# Binding a strand edge on a mucin-binding protein

How does a small protein grip a largely polar surface that water already serves well? This site on the mucin-binding protein of Bombilactobacillus mellis offers an exposed strand edge, charged side chains, and the rings of a tyrosine and nearby prolines. All structures and binding effects here are computed rather than measured, and may be mistaken.

Target: MKTSETKSLIRTVNIHRPSGTIQTYRQPVVLVRTVYVNAVNGAKSYGSWSVGSWDAVPVPVITGYTASQAQVAAQQVTAQDSDQLLDIYYTKA

Starting 90-residue minibinder: DARLEFSSRRFNPAVFSGDPSLARFTLEELARLGLLRDETADIPAGHETIFTRHFTYGGRRYRISITLYNESDDDPPRLRLVSLTLERLD

In silico complex, binder last:
């Protein structure tokens, strides 16, 4: 018998605008692998995990301010990765 | 101002968690309070983002989060309200 197992990973990007408003991008990725179950004894074996990616996130250009990070790059995501939390702040230029 | 233009798809402004004090915060009242302004211009077409703000009303503190989706490349963009949560903090 075969079935599948999933693993969800999320990158959260919080953009702290000068107004005090927080603009949040949530980037979920779902990875999947096959699970093989022995019909006689129920023992499990596993296929390889798929890979995914988090797309780049636009960081707004706000006149009179400099962002702490000018961009959020695209990134490949594997089953060995963890959730990410990025906080971007603006300072007066 | 594109921040006040919402999709013609159905929007229910009374998304409330069973607290009657929250019923007064219709979409129109939230707009009047300036809670829906100016922050939505940077949503790329085909994307949604969450906008979270704090405010005070009647001596009480609140958190509002709105999720907006930009349905088009138009100028001004067409924005649809995906969800709204409103929470009293005190």
């Amino acid at each position: 018998m075969k079935t599948s197992e999933t693993k969800s990973l999320i990158r959260t990007v919080n953009i702290h605008r000068p107004s005090g408003t927080i603009q949040t991008y949530r980037q979920p990725v779902v990875l999947v692998r096959t699970v093989y179950v022995n019909a006689v004894n129920g023992a499990k074996s596993y296929g390889s995990w798929s890979v995914g990616s988090w797309d780049a996130v636009p960081v707004p250009v706000i006149t009179g301010y400099t962002a702490s990070q000018a961009q959020v790059a695209a990134q490949q995501v594997t089953a060995q990765d963890s959730d990410q939390l990025l906080d971007i702040y603006y300072t007066k230029a | 101002d594109a921040r006040l233009e919402f999709s013609s798809r159905r929007f229910n402004p009374a998304v409330f968690s069973g607290d009657p004090s929250l019923a007064r915060f219709t979409l129109e009242e939230l707009a009047r309070l300036g809670l829906l302004r100016d922050e939505t211009a940077d949503i790329p077409a085909g994307h949604e983002t969450i906008f979270t703000r704090h405010f005070t009303y009647g001596g009480r503190r609140y958190r509002i989060s709105i999720t907006l989706y930009n349905e088009s490349d138009d100028d001004p963009p067409r924005l649809r309200l995906v969800s709204l949560t409103l929470e009293r903090l005190d």

The binder's first strand pairs with the target's, backbone to backbone, through I50 and T52. Before it, a binder loop brings E39 to target R17 and P44 to target P58. Every change is made in the binder, and a variant replaces the parent, the best design so far, only if predicted to bind better.

## R3→E, D42→P, F51→D and R53→E

How do these four changes alter the interaction?

Prediction: It is diminished. In the parent, D42 rests against target P60, F51 against target T21 and Q23, and R53 against T21. The variant cannot be placed reliably, and no single change can be blamed.

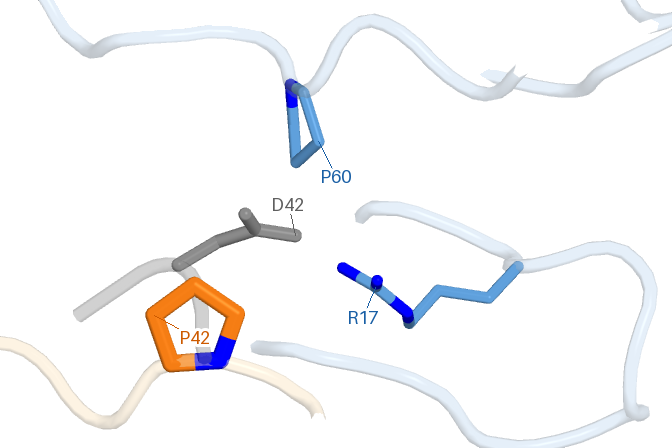
D42→P on the parent's pose, with the old side chain gray, the new one orange, and target R17 and P60 blue. Here and below, any dashes link polar atoms that lie close in one sampled model; the text follows the consensus of the predictions, so the two can differ.

## R3→I and I50→Q

Do R3→I and I50→Q make a weaker binder?

Prediction: Yes, weaker. R3 has no lasting contact, while I50 pairs with target T24 and leans on target R26. Glutamine may support the strand less well than branched isoleucine, but the variant's placement is uncertain.

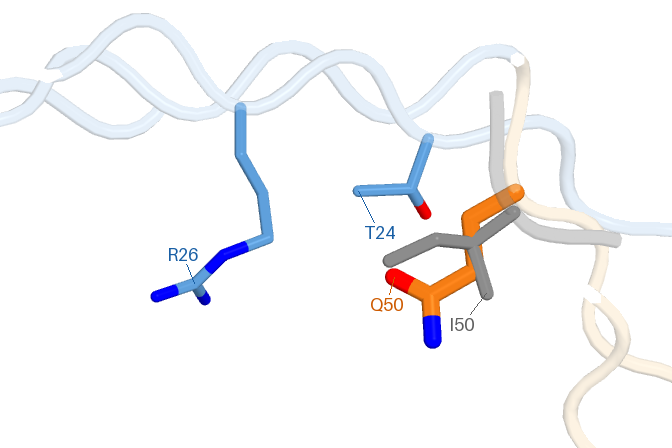
I50→Q on the parent's pose, with target T24 and R26.

## E39→Q and E48→R

Do E39→Q and E48→R improve, impair or maintain binding?

Prediction: They likely impair it. Glutamine lacks the charge behind E39's salt bridge to target R17, and arginine reverses a charge at the fringe of target Y25. Either might contribute, and no dependable pose emerges.

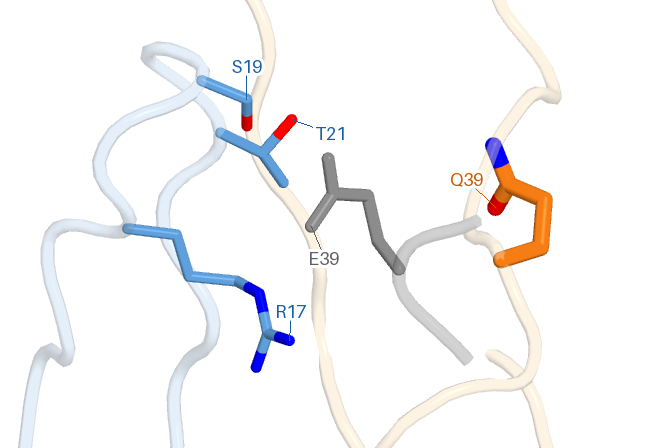
E39→Q on the parent's pose, with target R17, S19 and T21.

## G34→V

Is binding better after G34→V, or not?

Prediction: Far better, and this becomes the parent. G34, in the second helix, has no steady contact. Valine only grazes target T21, while E39 gains packing against target R17. Such modest contacts hardly explain the gain; replacing flexible glycine may steady the following loop.

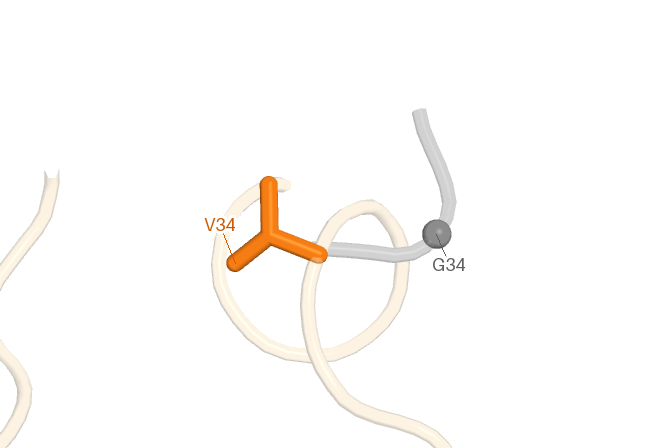
G34→V, with no target residue close enough to draw.

## L35→T, L36→Q, E39→S and F51→N

Compared with the parent, has this version improved binding?

Prediction: No, it is about on a par, so the parent stays. Serine gives up E39's salt bridge to target R17, but binder D38 forms one, perhaps compensating. N51 trades packing for a hydrogen bond to target Q23. Neither T35 nor Q36 holds a contact.

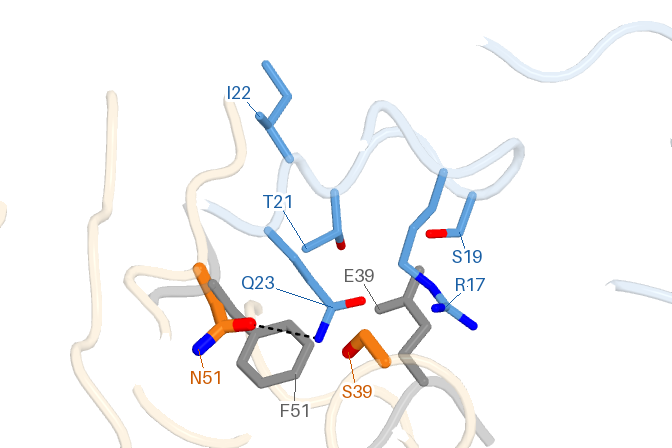
E39→S and F51→N, with target R17, S19, T21 and Q23.

## D38→Q, E39→K, P44→R and I50→L

What do these changes do to the interaction?

Prediction: It is greatly diminished. Both D38 and E39 lose their negative charge beside target R17, and lysine could repel it. The residues meeting target P58 and R26 also change, and without a trustworthy pose the cause stays open.

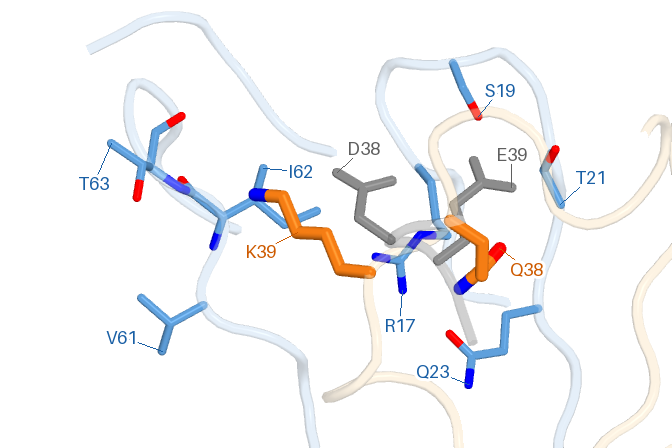
E39→K and D38→Q on the parent's pose, with target R17, S19 and T21.

## P44→F

Does P44→F weaken binding?

Prediction: Yes, severely. P44 sits against target P58, whereas the phenylalanine variant has no clear placement. Proline restricts its own backbone, so it plausibly supplies both a compact contact and the loop's shape.

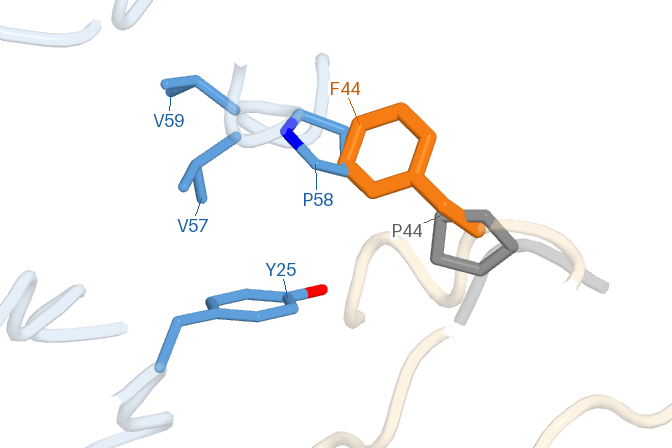
P44→F on the parent's pose, with target Y25 and P58.

## P44→L and T52→F

Would you expect P44→L and T52→F to improve, impair or maintain binding?

Prediction: They likely impair it greatly. The proline contact and T52's backbone pairing with target I22 give way to an unresolved complex. Losing proline might suffice, so the effect of F52 is unknown.

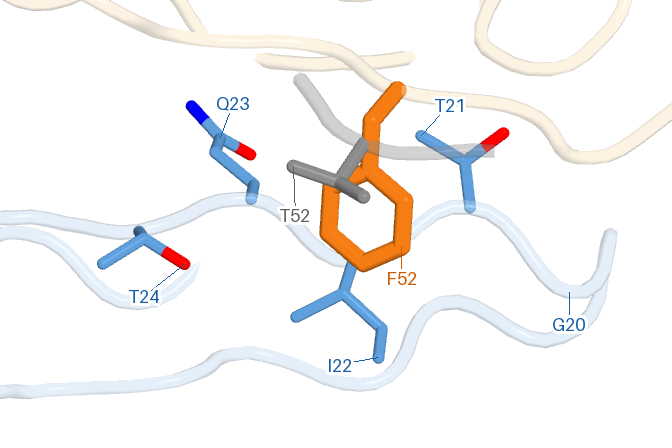
T52→F on the parent's pose, with target G20 through T24.

## V34→N, D42→W, F51→Y and T52→M

Is binding better after these changes, or not?

Prediction: It is much worse. The variant removes the helpful valine and D42's salt bridge to target R17, and enlarges two strand residues. No reliable arrangement shows which matters most.

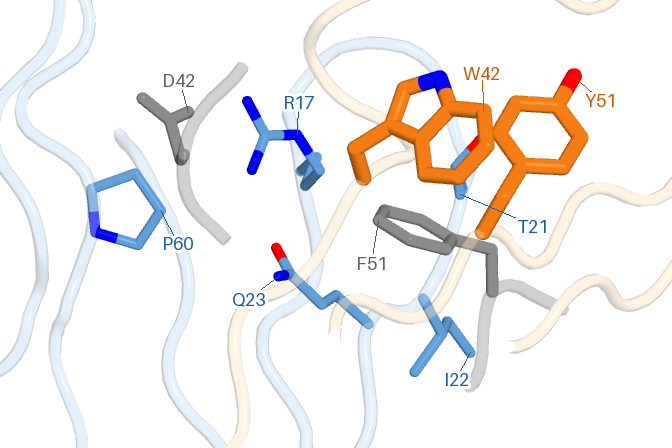
D42→W and F51→Y on the parent's pose, with target R17, T21, Q23 and P60.

## E39→Y and T49→Y

Does the version with E39→Y and T49→Y improve on the parent?

Prediction: No, binding declines sharply. E39 pairs with target R17, while T49 fits against target Q23 and Y25 and hydrogen-bonds to the T24 backbone. Bulky rings may fit poorly here, though their positions are doubtful.

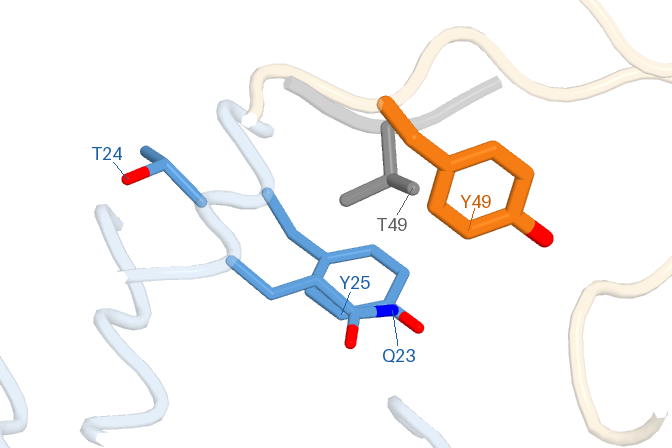
T49→Y, with target Q23, T24 and Y25.

## F51→E

How does F51→E alter the interaction?

Prediction: It is greatly diminished. Phenylalanine covers target T21 and Q23; with glutamate, no convincing complex forms. Since neutral asparagine is tolerated in an earlier combination, the cost may lie in partly burying a charge.

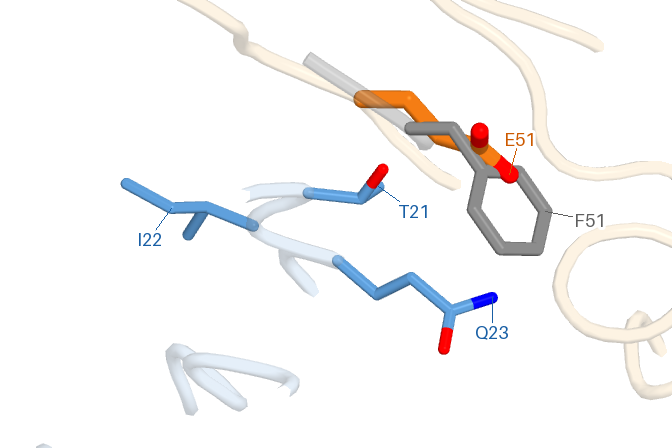
F51→E, with target T21, I22 and Q23.

## R37→D and H47→K

Do R37→D and H47→K make a weaker binder?

Prediction: No, a stronger one, and both carry forward. Neither old residue holds a contact, nor does D37, but K47 reaches target D55 in a salt bridge. That charge pair is a plausible cause, although contacts around target T21 also shift.

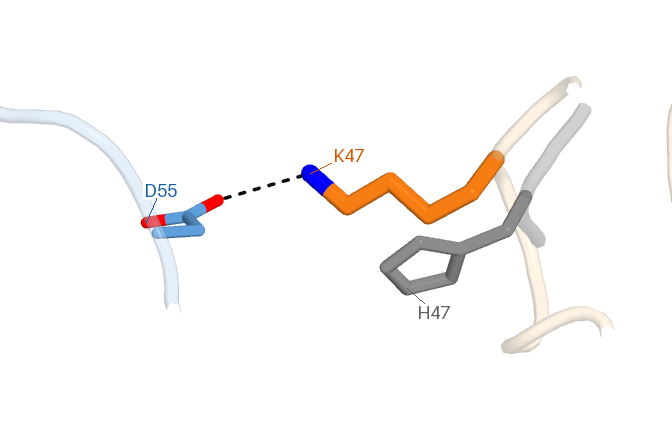
H47→K, with target D55.

## V15→R, L35→I, F51→L and R53→K

Will these changes improve, impair or maintain binding?

Prediction: They likely improve it, and all four join the parent. L51 keeps the contacts with target T21 and Q23, so a ring seems unnecessary. K53 lies against T21, replacing arginine's hydrogen bonds to target S19 and T21. Binder positions 15 and 35 still lack steady contacts, while D38 gains a backbone hydrogen bond to target R17. The credit cannot be divided.

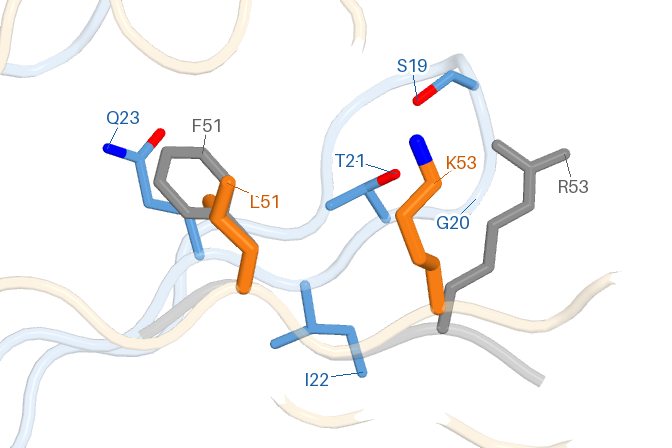
F51→L and R53→K, with target S19 through Q23.

## A2→P, E39→P, D42→S and I43→V

Is binding better after these loop changes, or not?

Prediction: It is far worse. The parent's E39 meets target R17 and T21, D42 and I43 make glancing contacts, and A2 makes none that last. Proline at 39 could distort the loop, but the variant's pose is too uncertain to tell.

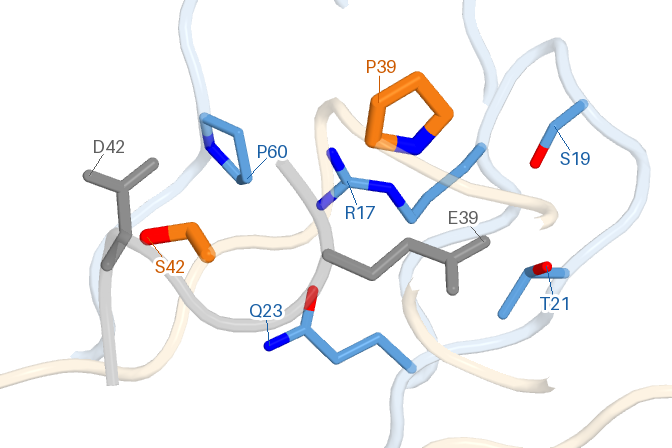
E39→P and D42→S on the parent's pose, with target R17, T21 and P60.

## I43→V and K47→G

Against the parent, do I43→V and K47→G improve binding?

Prediction: No, it declines. Valine brushes target Q23 and Y25 as isoleucine does, but glycine loses the salt bridge to target D55. That is the likelier cause, although P44 also loses contact with Y25.

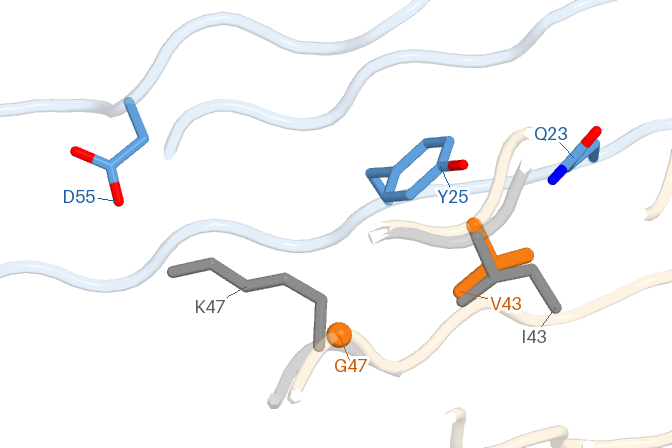
I43→V and K47→G, with target Q23, Y25 and D55.

## D38→I, E39→R, P44→Y and K47→Y

How does the interaction respond to these changes?

Prediction: It is greatly diminished. I38 and Y47 cannot keep the salt bridges to target R17 and D55, and R39 loses steady contact. Y44 still meets target Y25 and P58 and adds a hydrogen bond, and binder D42 bridges to R17, but these gains apparently fall short.

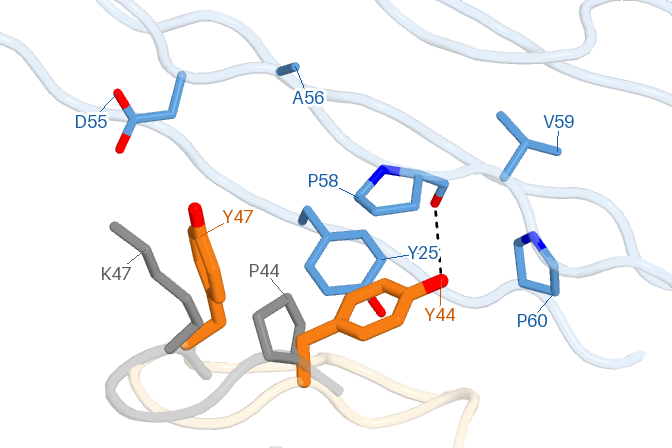
P44→Y and K47→Y, with target Y25, D55 and P58.

## T52→K

Does T52→K weaken binding?

Prediction: Yes, greatly. The backbone bond to target I22 survives, and E39 even gains a hydrogen bond to target S19, so the contacts do not explain the loss. Threonine's preference for strands may matter.

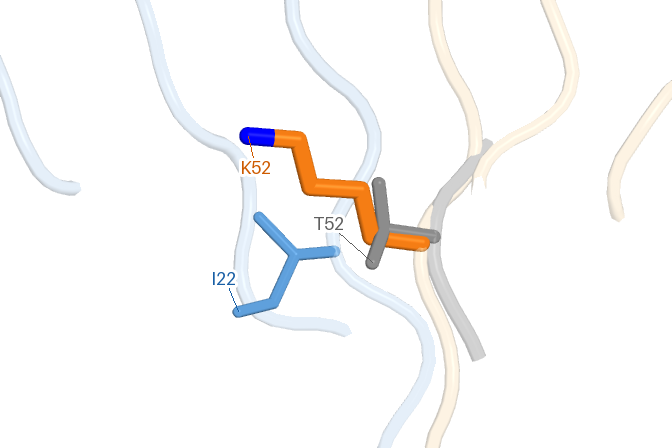
T52→K, with target I22.

## What this target wants

The best design, predicted to bind far better than the start, carries V15→R, G34→V, L35→I, R37→D, H47→K, F51→L and R53→K.

Its sequence: DARLEFSSRRFNPARFSGDPSLARFTLEELARLVILDDETADIPAGKETILTKHFTYGGRRYRISITLYNESDDDPPRLRLVSLTLERLD

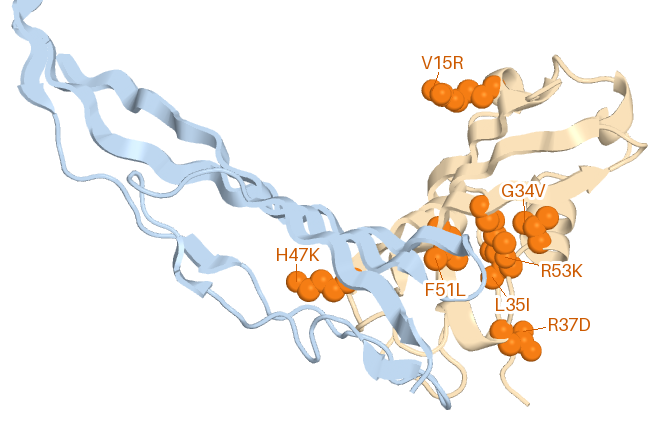
The final complex, with the target pale blue, the binder pale orange and changed side chains as orange spheres.

The predictions favor a binder strand whose I50 and T52 pair with the backbone of target T24 and I22. Small T49, uncharged L51 and the long side chain of K53 cover target Y25, Q23 and T21. Around this strand they favor complementary charges: acidic D38 and E39 near target R17, and K47 opposite target D55. They also favor compact P44 against target Y25 and P58, and valine over glycine at binder position 34, despite its scant contact.

The clearest things to avoid in the binder, each predicted to be costly alone, are phenylalanine at 44, glutamate at 51 and lysine at 52. The combined changes also argue, less directly, against stripping the loop of the acids that face target R17.